Side-chain variants of a minibinder against Entamoeba calmodulin

The target is a putative calmodulin from Entamoeba.

Target sequence: MSEQKKVLTAEEQQEYKEAFQLFDKDNDNKLTAEELGTVMRALGANPTKQKISEIVKDYDKDNSGKFDQETFLTIMLEYGQEVDSTEDIKKAFEIFDKEKNGYISASELKHVLTTLGEKLTEQEVDDLLKEIGVEEGLINVDDFVKLITSK

Starting binder sequence: MTPEPERRLRARFVRRARRLQRKFKRRGELHYVVIAALVERAARDPDVDLESIAILLRFLSRKAQ

Predicted structure:
């Protein structure tokens, strides 16, 4: 029942490879230890300095200070799967508050939901907005986050 | 500095968000469809940081399990 993740999915593997390439400035197919920490943080992992030092000690067998792509994928499998805190998830939701005022426009949300991806019907959107709670055309971001993180 | 890998990573995030939308809509979990659609829009915006997008996709993937 408590099966741990044993392998990366094909999608995860490709995402991590592309992130690796983004930070491989020299195109030598290697990351420095500094770049390793940066790539991990760009992918939403948040290792401490101590954790980075442990990873470097464990995986830099030649003391070269460089990590190839296969090693990076292994590191992400073992260390990149930490559960994000509720606080980190809440902070990530701030990207939807473009005005930085604590609110999301209900009309903008409706536009997104009816035009992108799995285009919802207007009735489905109206029902969702009613459940979320809209006041004067606005959705309180904190209330929205509480609703979806409460389980 | 190397915009091609960033564009590819964002494109993959968009596809992942769209797949999650389909999965949640099939399950009738429309709250998560909302989040996935917003994440899709955010992933297309180069001014939005990749870390936040990755966190939200990971959150959604866990709900989809």
């Amino acid at each position: 029942m408590s099966e741990q993740k044993k392998v990366l999915t094909a999608e995860e593997q490709q995402e991590y490879k592309e992130a690796f390439q983004l930070f491989d400035k020299d195109n030598d197919n290697k990351l420095t230890a500094e770049e390793l920490g940066t790539v991990m943080r760009a992918l939403g992992a948040n290792p401490t300095k101590q954790k980075i030092s442990e990873i470097v000690k464990d995986y830099d067998k030649d003391n070269s200070g460089k990590f190839d792509q296969e090693t990076f994928l292994t590191i992400m499998l073992e260390y990149g799967q930490e559960v994000d805190s509720t606080e980190d998830i809440k902070k990530a939701f701030e990207i939807f508050d473009k005005e930085k005022n604590g609110y999301i426009s209900a009309s903008e949300l409706k536009h997104v939901l009816t035009t992108l991806g799995e285009k919802l019907t207007e009735q489905e959107v109206d029902d969702l907005l009613k459940e979320i709670g809209v006041e004067e055309g606005l959705i309180n971001v904190d209330d929205f986050v509480k609703l979806i993180t409460s389980k | 500095m190397t915009p091609e890998p960033e564009r590819r990573l964002r494109a993959r995030f968009v596809r992942r968000a769209r797949r999650l939308q389909r999965k949640f809509k099939r399950r009738g979990e429309l709250h998560y469809v909302v989040i996935a659609a917003l994440v899709e829009r955010a992933a297309r915006d180069p001014d939005v940081d990749l870390e936040s997008i990755a966190i939200l996709l990971r959150f959604l993937s866990r709900k989809a399990q």

None of these binders has been made or assayed, so all structures and effects on binding are predictions.

The first variant carries R18->L in helix 1 of the binder, where the arginine only grazes target G117. Predicted binding is essentially unchanged, and the starting sequence remains the working design, on which the next mutation is made. Leucine sits more fully against G117, but a loop glycine probably offers it little surface to bury.

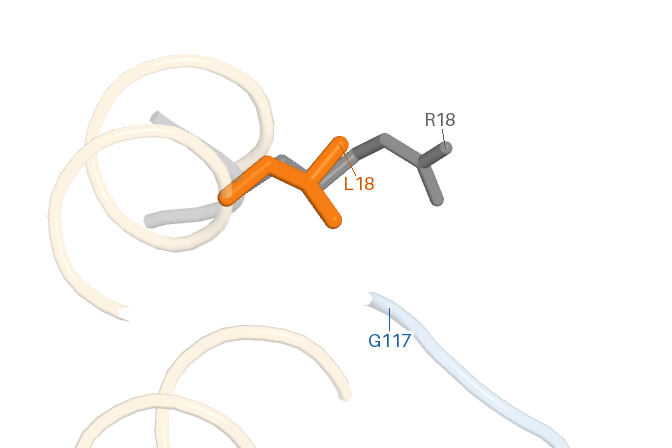
R18->L beside target G117, with the old side chain in gray, the new one in orange and target residues in blue. Each close-up shows one of several predicted models, with close polar atoms joined by dashes; the text goes by what most predictions agree on, which may be fewer bonds.

In helix 3, F59->M replaces a ring that rests on target I89 and T149. The prediction shows neither gain nor loss, so F59 stays. Methionine keeps I89 and reaches target F93 and I148 in place of T149, which suggests that this hydrophobic patch accepts a flexible chain as readily as a ring.

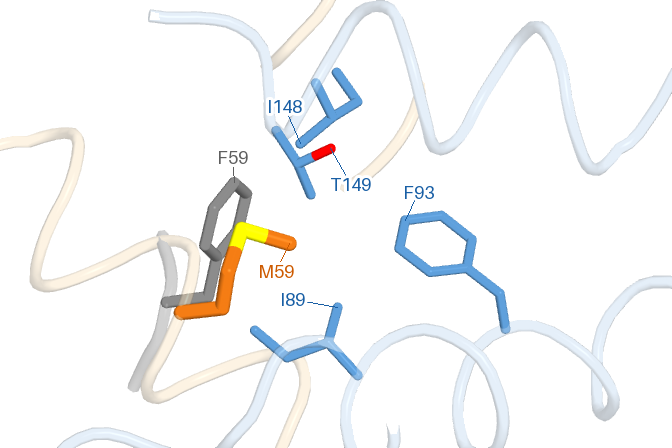
F59->M with target I89, F93, I148 and T149.

V48->M lengthens a residue in the loop between binder helices 2 and 3, where valine lies against target I95. The variant is predicted to bind about as well as the working design and is set aside. Methionine only brushes I95, and binder L56 loses its contact with that residue, so the added length seems to bury nothing useful.

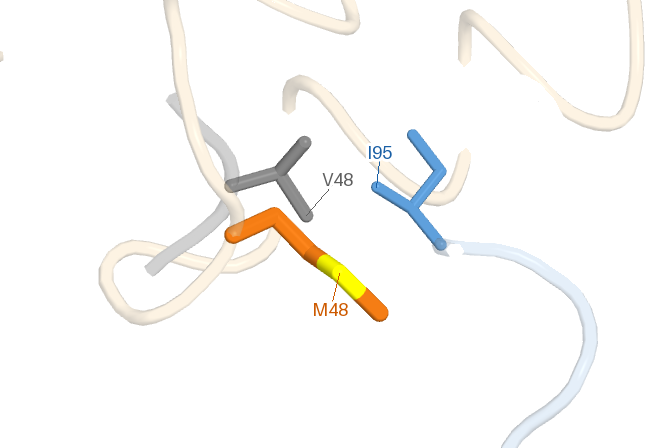
V48->M next to target I95.

F13->D puts an acid in helix 1 in place of a ring that touches target E15. The computed effect is neutral, and F13 is retained. Aspartate makes no lasting contact with the target, implying that the ring contributes little to begin with.

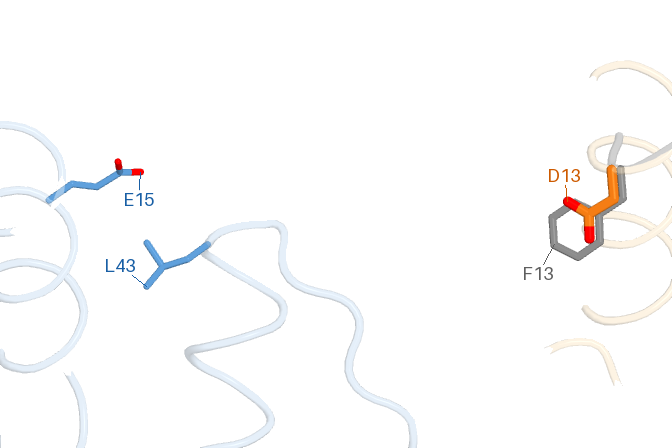
F13->D with target E15 and L43.

In helix 2, V34->A shortens a side chain surrounded by target L109, L113, L128 and F144. The result is a predicted gain, and this variant becomes the working design. Alanine touches only L113, while binder L30 now meets target L120 and binder M1 meets target F23. A salt bridge also forms between binder R12 and target E18, but it appears in several neutral variants too and is unlikely to be the cause. The smaller side chain may let the helix settle more comfortably against the target, although the contacts alone do not establish this.

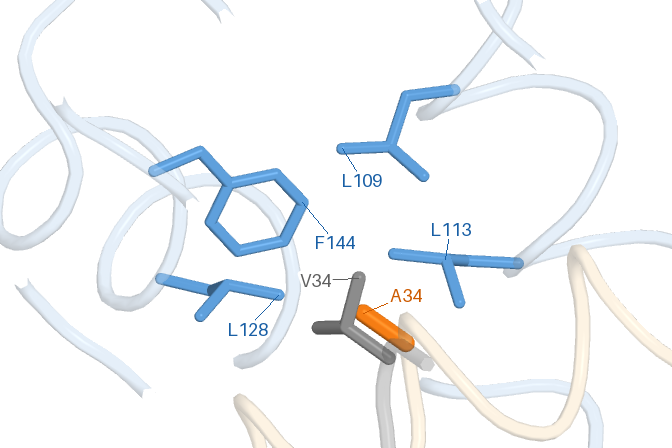
V34->A among target L109, L113, L128 and F144.

With A34 in place, Q21->W exchanges a helix 1 glutamine that hydrogen bonds to the backbone of target E118. Modelled binding holds level, and the mutation is not carried forward. Tryptophan gives up the hydrogen bond and lies across target E118 and L120, plausibly trading a polar interaction for a nonpolar one of similar worth.

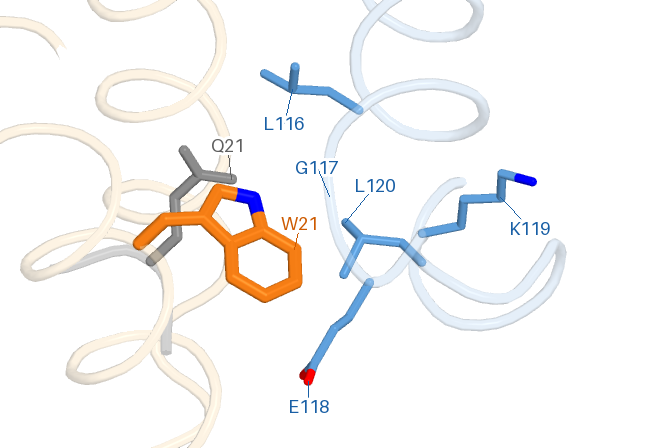
Q21->W beside target L116, G117, E118, K119 and L120.

M1->I alters the binder's N-terminal residue, which leans on target F23. No appreciable gain or loss is predicted, leaving M1 in the working design. Isoleucine finds no stable partner on the target. Chain ends are often mobile, which may be why this contact can go at so little cost.

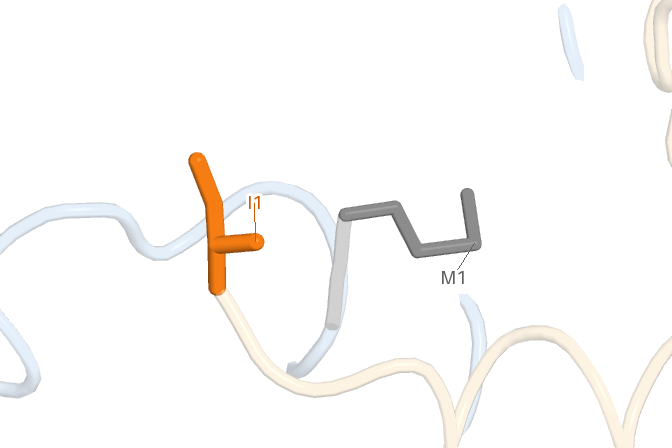
M1->I, with the old binder laid onto the new pose and no target residue near enough to be drawn.

I35->Y changes a helix 2 residue nestled against target F93, F144 and I148. A large predicted loss follows, and I35 is kept. Tyrosine touches the same residues and adds a hydrogen bond to the backbone of F144, but binder H31 loses its contact with target I148. The likely explanation is that this hydrophobic pocket suits a compact aliphatic group, and that a long ring with a polar tip strains the fit by more than a hydrogen bond can repay.

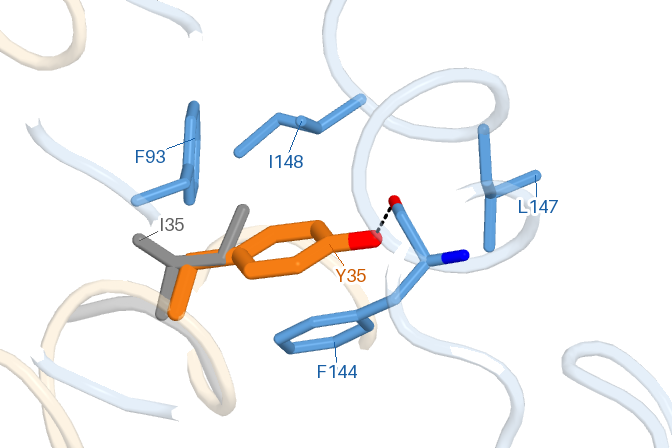
I35->Y with target F93, F144, L147 and I148.

Near the start of helix 2, L30->I moves the branch point of a side chain that contacts target L120 and E124. The two isomers come out about even in predicted binding, so leucine remains. Isoleucine holds on to L120 and lets go of E124, suggesting that the exact shape matters little here.

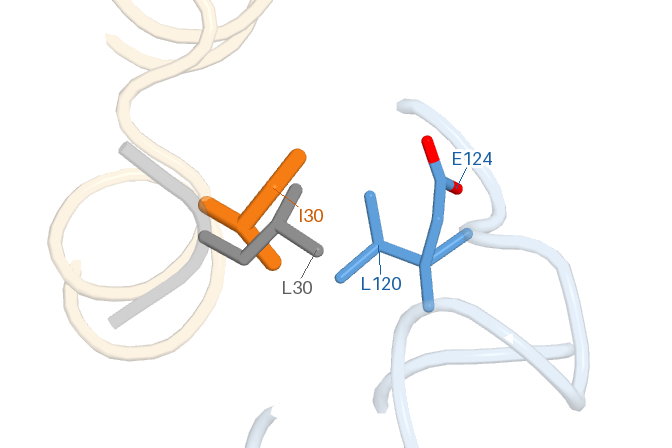
L30->I with target L120 and E124.

R58->K swaps one basic residue for another in helix 3. The arginine lies against target G44, hydrogen bonds to the backbones of target L43 and G44, and forms a salt bridge with target D84. This mutation brings a predicted gain and joins A34 in the working design. Lysine preserves the interactions with G44 and D84 but bonds to the backbone of target E82 instead of L43. Nearby, binder I55 shifts from target D84 and I89 toward G44. Since the charge is the same, geometry is the probable cause, with the compact ammonium group fitting better between the two target loops.

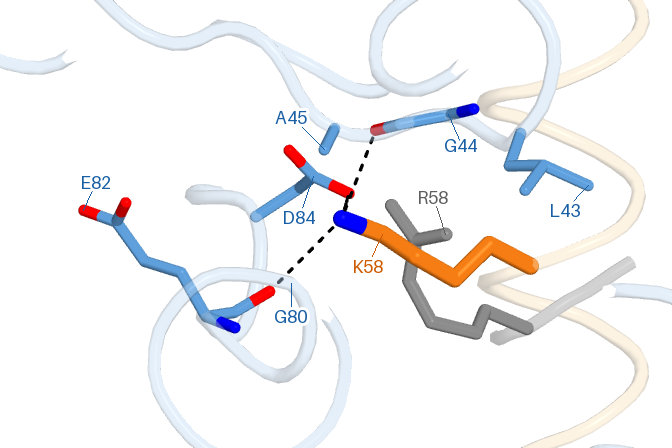
R58->K with target L43, G44, A45, G80, E82 and D84.

Back in helix 2, L38->Y replaces a leucine seated on target F96, L109 and V112. The variant shows a predicted loss and is dropped. Tyrosine retains these neighbours and hydrogen bonds to the backbone of L109, so no missing contact accounts for the result. As at binder position 35, extra bulk and a hydroxyl in nonpolar surroundings may outweigh the new bond.

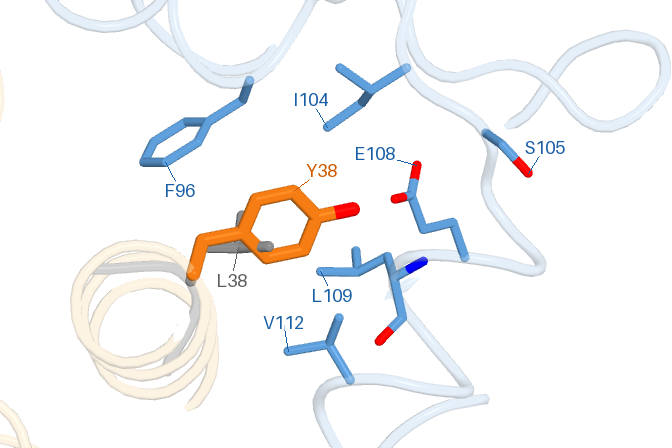
L38->Y with target F96, I104, S105, E108, L109 and V112.

P5->Q falls early in helix 1, where proline makes only glancing contact with target L22. Here the prediction is a gain, and Q5 enters the working design alongside A34 and K58. Glutamine hydrogen bonds to the backbone of L22 and rests against target F23, while binder L9 picks up target A42. Proline cannot donate a hydrogen bond and has little reach, so the longer amide probably anchors this end of the helix better.

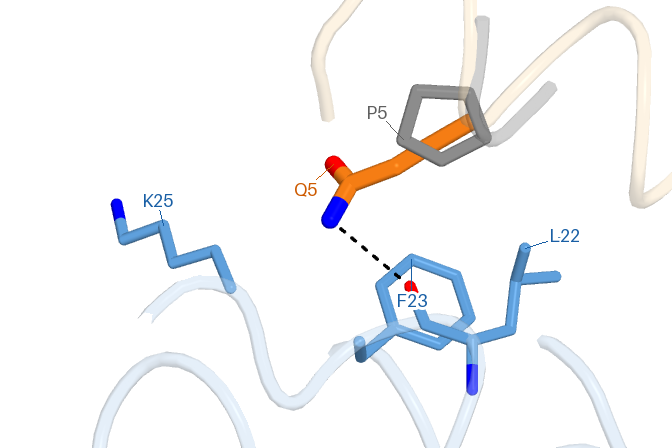
P5->Q with target L22, F23 and K25.

In the loop before helix 3, D49->P replaces an aspartate that just skims target I95. Predicted binding scarcely moves, and D49 stays. Proline makes fuller contact with I95, but binder L38 parts from target V112 and binder R19 loses its salt bridge to target E15, so the changes may offset each other.

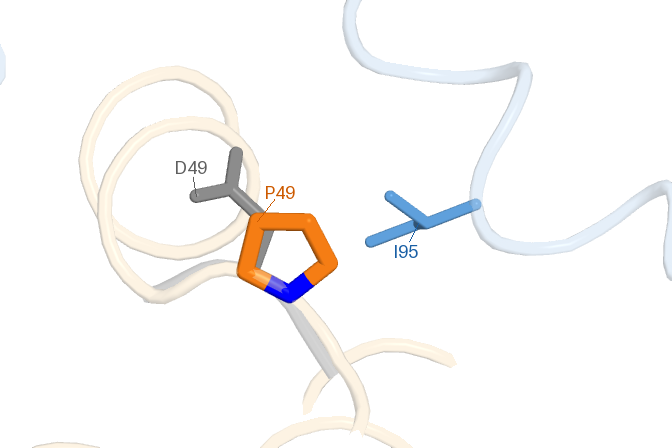
D49->P next to target I95.

V48->Y revisits the neighbouring loop position, where valine still contacts target I95. The variant ties with the working design in predicted affinity and is not adopted. Tyrosine covers I95 and extends to target K98. Taken with the methionine variant, this suggests a tolerant position at which a larger side chain earns nothing.

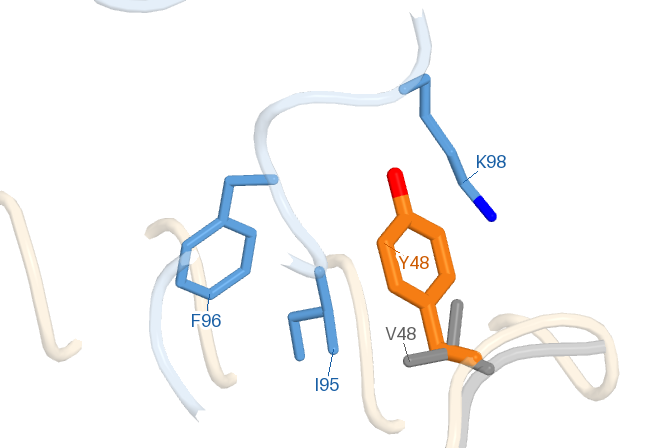
V48->Y with target I95, F96 and K98.

F13->Y adds a hydroxyl to a ring that, in the current working design, lightly touches target A42. There is no clear predicted change, so phenylalanine is kept again. Tyrosine forms a hydrogen bond to the backbone of A42, perhaps merely replacing one made by water. With aspartate also neutral, binder position 13 appears to bear little of the interface.

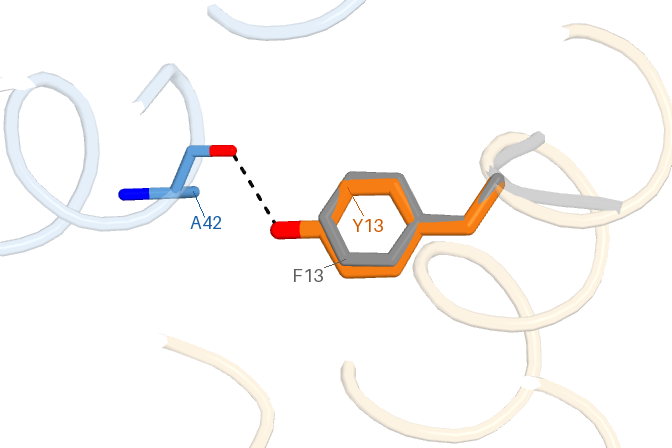
F13->Y next to target A42.

K25->L removes a charge from helix 1, where the binder's lysine runs along target E118 and L120 and forms a salt bridge with target E124. Computed binding stays much the same, as does the working design. Leucine keeps only the contact with E118. The salt bridge thus seems dispensable, as is common for ion pairs that water can reach.

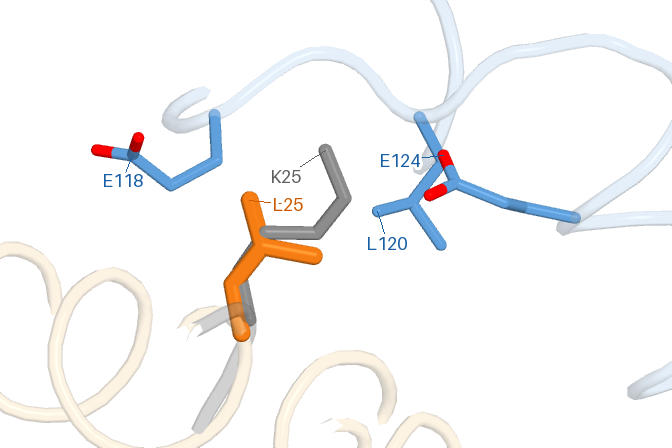
Binder K25->L with target E118, L120 and E124.

In helix 3, E51->Q neutralizes a glutamate that lies against target R41 and pairs with its charge. Neither a gain nor a loss is predicted, and E51 is retained. Glutamine still touches target R41 and hydrogen bonds to the backbone of target A45, while binder K58 loses its bond to target G44. The new hydrogen bond may make up for what is given away, or the salt bridge may be worth little.

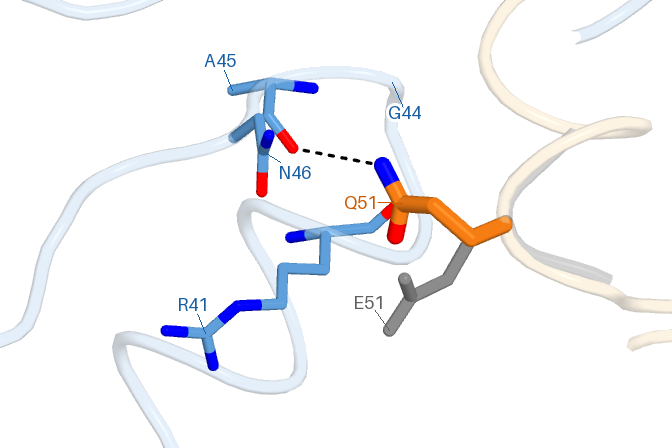
E51->Q with target R41, G44, A45 and N46.

The best design of the series combines V34->A, R58->K and P5->Q. Together they give a large predicted gain over the starting binder, and the interface is modelled with confidence.

Final binder sequence: MTPEQERRLRARFVRRARRLQRKFKRRGELHYVAIAALVERAARDPDVDLESIAILLKFLSRKAQ

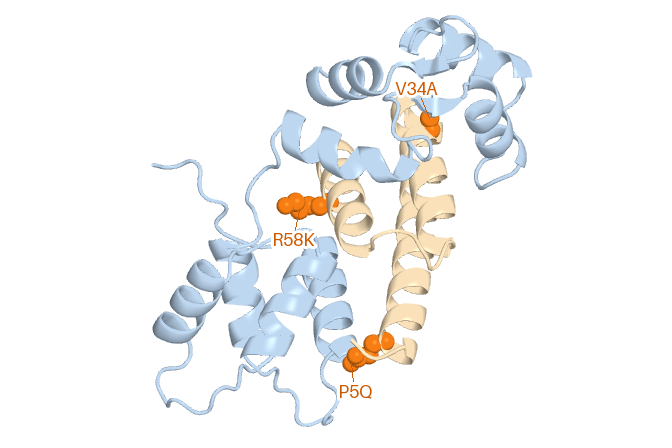
The whole final complex, with the target in pale blue, the binder in pale orange and the side chains of binder Q5, A34 and K58 as orange spheres.

Against this target, the predictions favor a closely fitted hydrophobic face on binder helices 2 and 3. Binder I35 sits against target F93, F144 and I148, and binder L38 against target F96, L109 and V112. Both do better as aliphatic residues, and tyrosine is to be avoided at either, especially position 35, despite the hydrogen bond it adds. Position 34, facing target L113, does better with alanine than with valine, even though alanine touches less. Binder L56 and F59 extend the nonpolar face, with methionine an equal alternative at 59.

Around this core, the predictions favor particular polar side chains that reach the target's backbone: lysine at binder position 58, linking target G44 and E82 while pairing with D84, and glutamine at position 5, beside target L22 and F23. The substitutions tried at binder positions 1, 13, 18, 21, 25, 30, 48, 49 and 51 leave predicted binding about level, so these sites appear to allow some freedom, and an added contact there should not by itself be expected to strengthen binding.